Pairing a minibinder with a Kineosporia recombinase

An exposed β-strand offers backbone hydrogen bonds to almost any strand that lines up beside it, so a specific partner must also suit the surrounding side chains. Here those mix acidic, basic and hydrophobic groups, spread over the strand, a loop and nearby helices. The target is a recombinase family protein, possibly a single domain, from an unclassified Kineosporia.

Target sequence: MPTRQVFGYVNLPSQRTDVERDVATARREIATYAESEGYDLAGVFTDIDPTSQRGLDALKGAVRNGDVAAVIVPDMEQLTHLPCLLGADLPTAGRYVGAPVLPVHDS

Starting binder, 74 residues: SSKRISLTIYWTDKNGRRSAMEKNFRATPDTQTVDVDGITIIVDADGLRVTLPEDPDETISYSYTITDADDDDD

In silico complex, binder last:
Amino acid sequence: MPTRQVFGYVNLPSQRTDVERDVATARREIATYAESEGYDLAGVFTDIDPTSQRGLDALKGAVRNGDVAAVIVPDMEQLTHLPCLLGADLPTAGRYVGAPVLPVHDS
Amino acid sequence: SSKRISLTIYWTDKNGRRSAMEKNFRATPDTQTVDVDGITIIVDADGLRVTLPEDPDETISYSYTITDADDDDD
């Protein structure tokens, strides 16, 4: 069964007080999902502070330059609260990042 | 035998806002080149090299680890 390369993305809400634990949990959820589905998780991009989109911009660049099957997020709210993707559905988010978006959890 | 390389890149802007990227590579005899947002990462059998963009408005740093993917034959 061939392994397919994917990336993860995490952007936590501004009002969290234990960001390090929440980021580690999100990264673990992404890794577990990727392993269970047979993906090769090549990296995880994280916006640590709530107003940063630097990680998302880096993700888009990596997807453009790579052979990437999908981008895994903990849930769609990781993306849809951002100004560039406010209220976006899965196809729209996928077009923006350059690859299909797979949420681990339903919203 | 292949080696696994885990690279983490950190960005901090002039306002102190932070982001990070973790990328995983498997070192091979072939040279791999990856460009991420102006950062050039070159990976080969011996390790990796990172070339950072010239951007005085951001602090960019990185760290990496290399681990053997095979069982220890030694």

The binder lays its second strand along target residues Ala42 to Asp49. All structures and binding outcomes here are computer predictions, with nothing measured. Each mutant is built on and compared with the reference, the best design so far.

1. Binder Met21 packs against target Phe45, and binder Glu22 pairs backbones with target Val44. Does M21D+E22K hurt predicted binding? Result: Yes, severely. The mutant has no reliable docked structure. Placing a carboxylate against an aromatic ring is a plausible cost, though either change could be responsible.

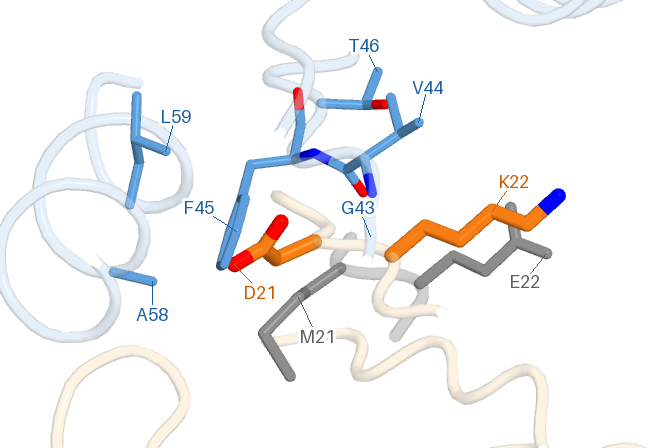
M21D+E22K overlaid on the reference pose near target Val44 and Phe45, with old side chains gray, new ones orange and target residues blue. Throughout, dashed lines are the polar contacts of just the one model drawn; some don't hold up in repeat predictions, and the text doesn't count them.

2. Binder Arg18 pairs backbones with target Ile48 and Asp49, packs on Ile48 and forms a salt bridge to Asp49. What does R18Y do to the modelled strength of the complex? Result: It weakens it. The binder's placement becomes uncertain, perhaps because tyrosine cannot replace the positive charge.

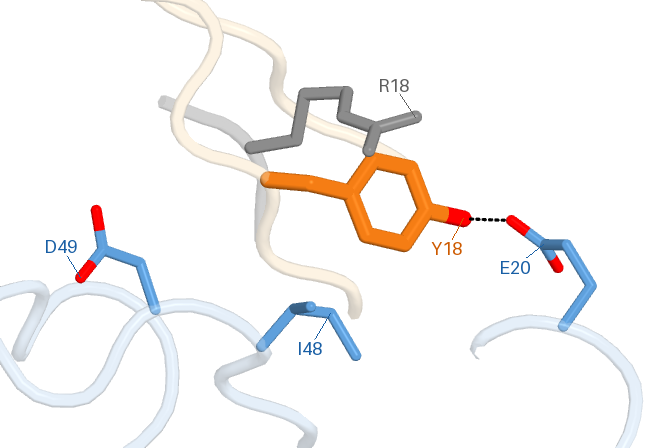
R18Y beside target Glu20, Ile48 and Asp49.

3. Binder Ser19 hydrogen-bonds to target Asp47 and Ser52, while binder Glu22 pairs with target Val44. Does predicted binding drop with S19P+E22A? Result: Yes, steeply, and no convincing pose emerges. Proline lacks both a hydroxyl and a backbone NH and may distort the strand, although it is not tested alone.

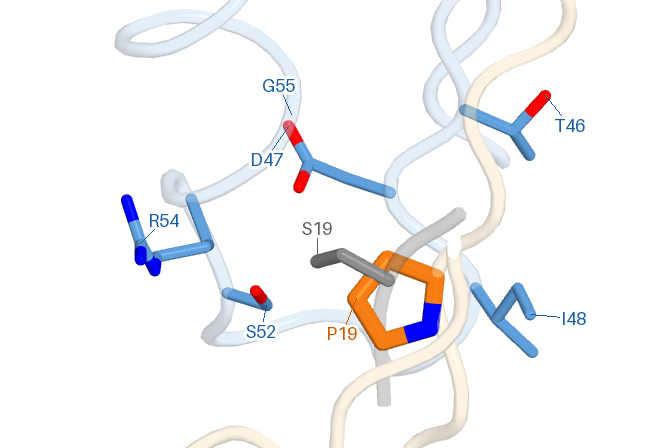
S19P overlaid on the reference pose near target Asp47 and Ser52.

4. Binder Gly16 only grazes target Asp49, whereas binder Ser19 nestles against target Asp47 and Arg54. Is G16N+S19K predicted to bind more tightly than the reference? Result: No, far more weakly. The model cannot settle on an arrangement. Lysine may be too long for serine's niche, and losing glycine's flexibility could also matter.

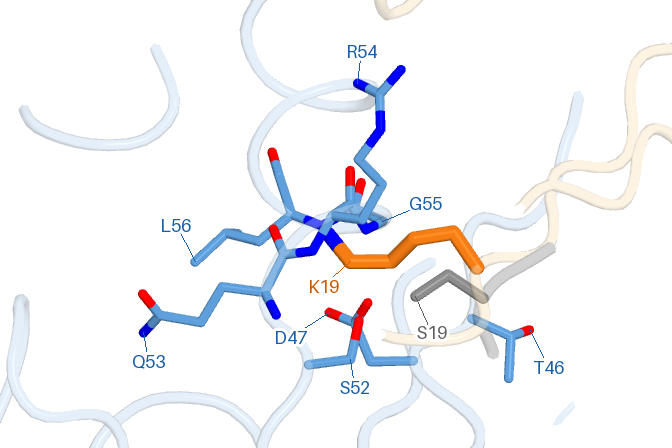
S19K overlaid on the reference pose among target Asp47, Ser52 and Arg54.

5. Binder Arg17 touches target Asp49 and hydrogen-bonds to Thr51, near the polar contacts of binder Ser19. Would R17N+S19I be expected to hold the target more firmly? Result: No, much less firmly, with no dependable pose. Isoleucine adds bulk and removes a hydroxyl, making it a suspect, but the two effects are not separated.

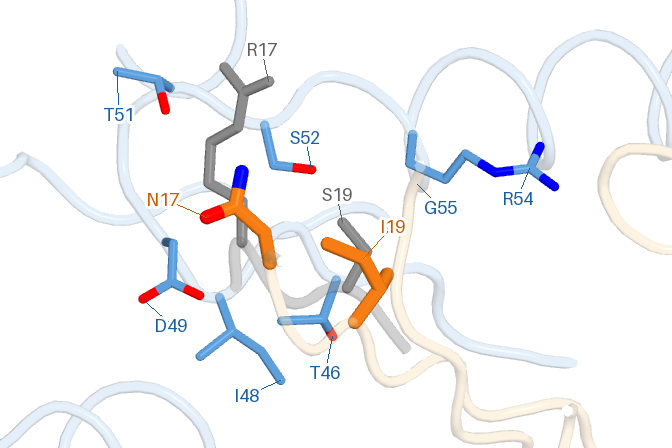
R17N+S19I overlaid on the reference pose near target Asp49, Thr51 and Ser52.

6. Binder Arg17 contacts target Thr51, binder Ala20 pairs with target Thr46, and binder Glu58 forms a salt bridge to target Arg54. Is R17S+A20E+E58K predicted to enhance affinity, reduce it or be neutral? Result: It reduces it, leaving the docking uncertain. Every change alters charge, so an electrostatic mismatch is plausible but hard to locate.

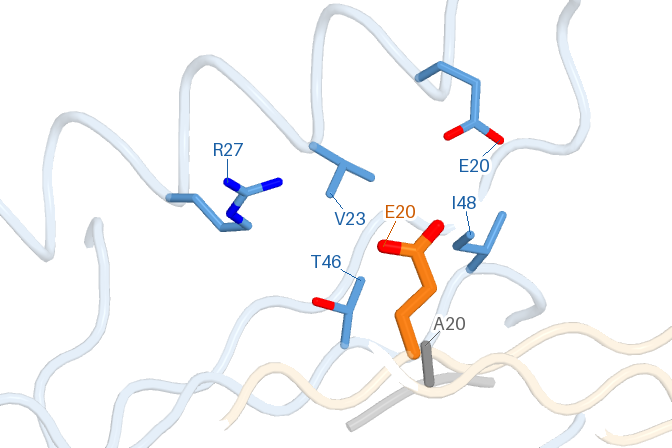
A20E near target Glu20, Arg27 and Thr46.

7. Binder Ser19 bonds to target Asp47 and Ser52, and binder Asp37 makes a salt bridge with target Arg54. Does S19H+D37P hurt computed binding? Result: Yes, badly. No trustworthy complex forms. Histidine may crowd serine's niche, while proline may reshape its loop.

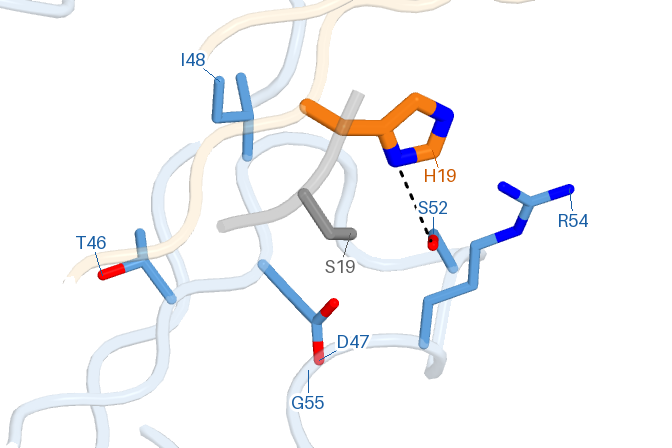
S19H beside target Asp47, Ser52 and Arg54.

8. Binder Trp11, on the first strand, rests against target Arg54 and Ala58. What does W11D do to the complex's predicted strength? Result: It weakens it, and the pose is left in doubt. Aspartate could complement arginine's charge, so the loss suggests that the broad indole surface matters more, for packing or for the binder's own fold.

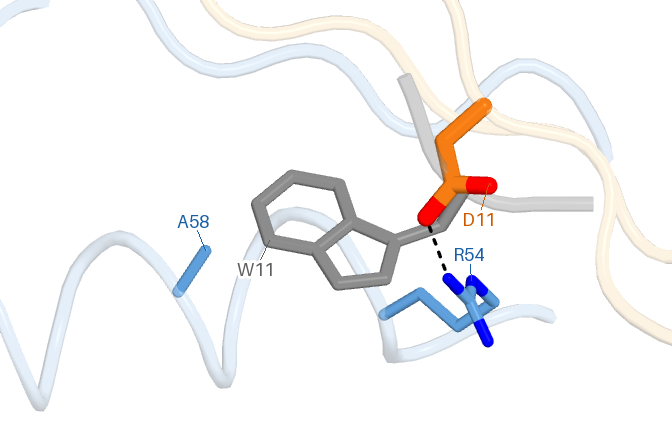
W11D next to target Arg54 and Ala58.

9. Binder Asp35 has no lasting target contact, while binder Glu58 pairs its charge with target Arg54. Does modelled binding fall with D35E+E58K? Result: Yes, it falls, without a reliable pose. Lysine facing arginine seems a likelier cause than the conservative change at 35.

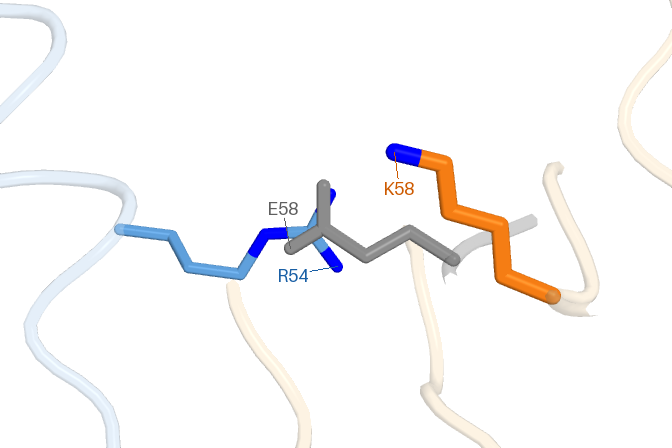
E58K facing target Arg54.

10. Binder Ala20 pairs with target Thr46, and binder Asp37 touches target Ala58 and bridges to Arg54. Is A20T+D37L predicted to bind more tightly? Result: Yes, and it becomes the reference. Thr20 keeps the backbone pairing, while Leu37 trades the salt bridge for packing on target Arg54, Asp57 and Ala58. Threonine's preference for strands and leucine's coverage of the helix may both contribute.

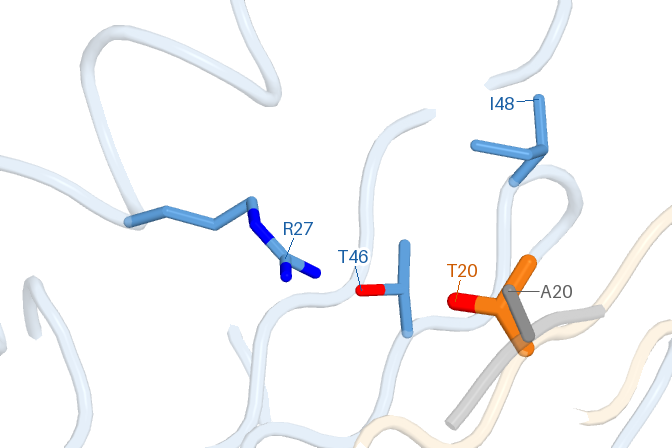
A20T near target Arg27, Thr46 and Ile48.

11. Binder Val36, on the third strand, packs against target Ala58. Would V36I give a firmer hold in the model? Result: Yes, firmer, and the change is carried forward. Ile36 reaches target Ala62 as well as Ala58. Its extra carbon probably fills space beside these small helix residues while preserving the β-branching that suits a strand.

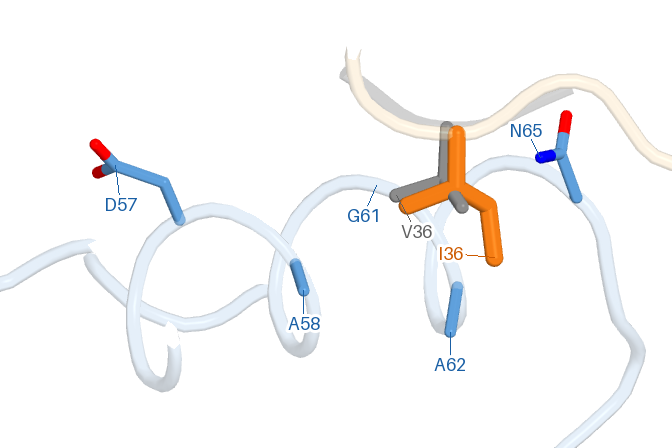
V36I against target Ala58, Gly61 and Ala62.

12. Binder Val34 just brushes target Asn65. Does V34A class as enhancing, reducing or neutral for predicted affinity? Result: Neutral, so the reference stays. Ala34 makes no persistent contact. Elsewhere, binder Lys23 meets target Phe7 and binder Ile60 meets target Arg54, while binder Glu58 loses its salt bridge. These shifts may offset one another, or position 34 may simply contribute little.

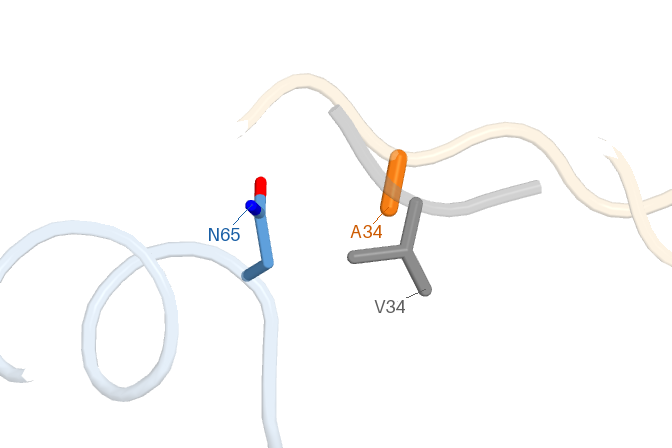
V34A near target Asn65.

13. In the reference, binder Glu22 pairs with target Val44 and forms a salt bridge to Arg27, while binder Glu58 bridges to target Arg54. Does E22I+E58K hurt predicted binding? Result: Yes, greatly, and no credible pose remains. Removing the acidic partners of both arginines probably explains it.

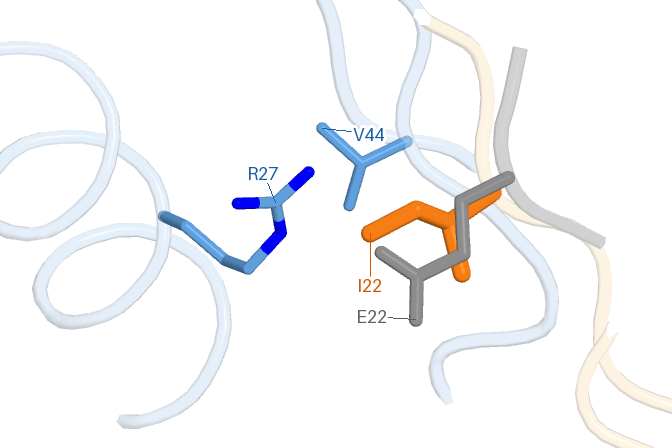
E22I overlaid on the reference pose near target Arg27 and Val44.

14. Binder Asn24 pairs with target Ala42 and hydrogen-bonds to the backbone of Leu41, while the binder's terminal Asp74 has no steady contact. What does N24K+D74N do to the computed complex? Result: It strengthens it, giving a new reference. Lys24 keeps the Ala42 pairing but loses the Leu41 bond, Asn74 stays free, and binder Lys23 gains contact with target Phe7. These contacts do not clearly explain the gain.

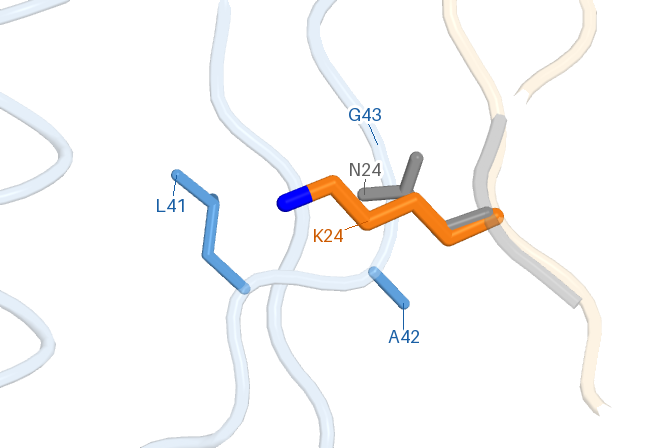
N24K beside target Leu41, Ala42 and Gly43.

15. Binder Glu22 pairs with target Val44, and binder Ile36 covers target Ala58 and Ala62. Does predicted binding drop with E22R+I36M? Result: Yes, sharply, with no well-defined docking. Arginine may repel target Arg27, and flexible methionine may fit the helix less snugly.

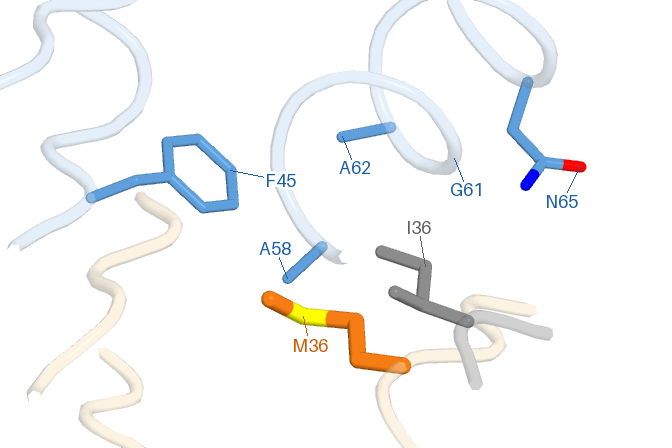
I36M overlaid on the reference pose near target Phe45, Ala58 and Ala62.

16. Binder Leu37 packs on target Asp57 and Ala58, and binder Glu58 bridges to target Arg54. Is L37Y+E58R expected to bind more tightly? Result: No, far more weakly. The model finds no dependable placement. Another positive charge facing Arg54 may be to blame, as may tyrosine's bulk.

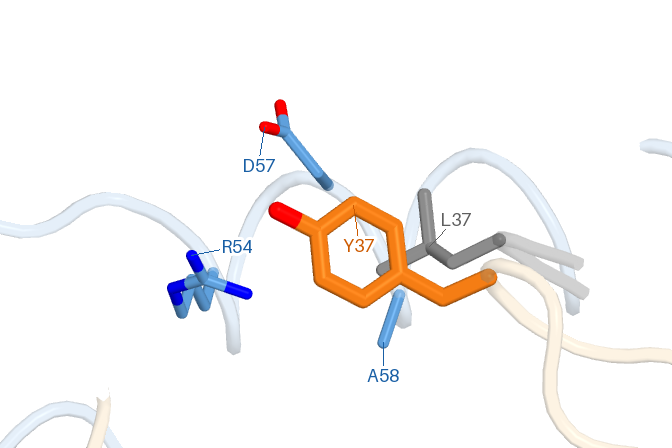
L37Y near target Arg54, Asp57 and Ala58.

17. Binder Lys3 has no regular contact, binder Arg17 bridges to target Asp49 and touches Thr51 and Ser52, and binder Lys23 rests on target Phe7. Would K3R+R17N+K23M be predicted to hold more firmly? Result: Yes, and all three changes are kept. Arg3 stays clear of the target, and Asn17 retains a hydrogen bond to Thr51 without the salt bridge. Met23 spans target Phe7, Phe45 and Ala62, a hydrophobic fit that may drive the gain. Binder Thr20 adds a hydrogen bond to target Thr46, and binder Ile60 replaces Glu58 against target Arg54. Asn17's presence here also points toward S19I as the problem in mutant 5.

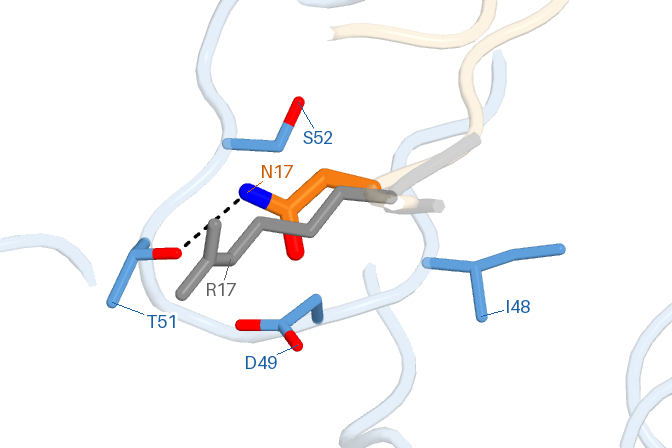
R17N beside target Asp49, Thr51 and Ser52.

Mutant 17 is the best design overall, with a confidently modelled interface and much stronger predicted binding than the start.

Final sequence: SSRRISLTIYWTDKNGNRSTMEMKFRATPDTQTVDILGITIIVDADGLRVTLPEDPDETISYSYTITDADDDDN

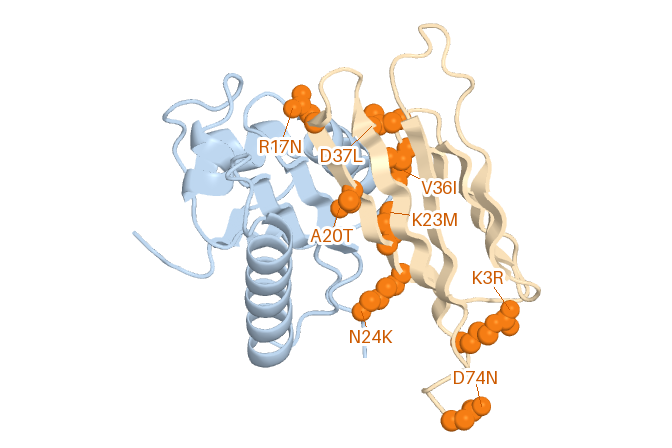
The final complex, with the target pale blue, the binder pale orange and side chains that differ from the start as orange spheres.

The predictions favor a binder strand that pairs with target Ala42, Val44, Thr46 and Ile48 through binder positions 24, 22, 20 and 18. Along it, they favor arginine at 18, a small hydroxyl at 19 for target Asp47 and Ser52, and an acid at 22 near target Arg27. Position 17 accepts a neutral hydrogen-bonding side chain for target Thr51.

Hydrophobic packing completes the interface, with binder Met21 and Met23 at the target's phenylalanines, and binder Trp11, Ile36 and Leu37 along the helix from target Arg54 to Ala62. The predictions argue against an acid at 11, tyrosine at 18, proline or bulk at 19, replacing Glu22, and positive charge at binder position 58, even though Glu58's salt bridge appears dispensable. The last three warnings are less certain, since they rest on mutants with several changes.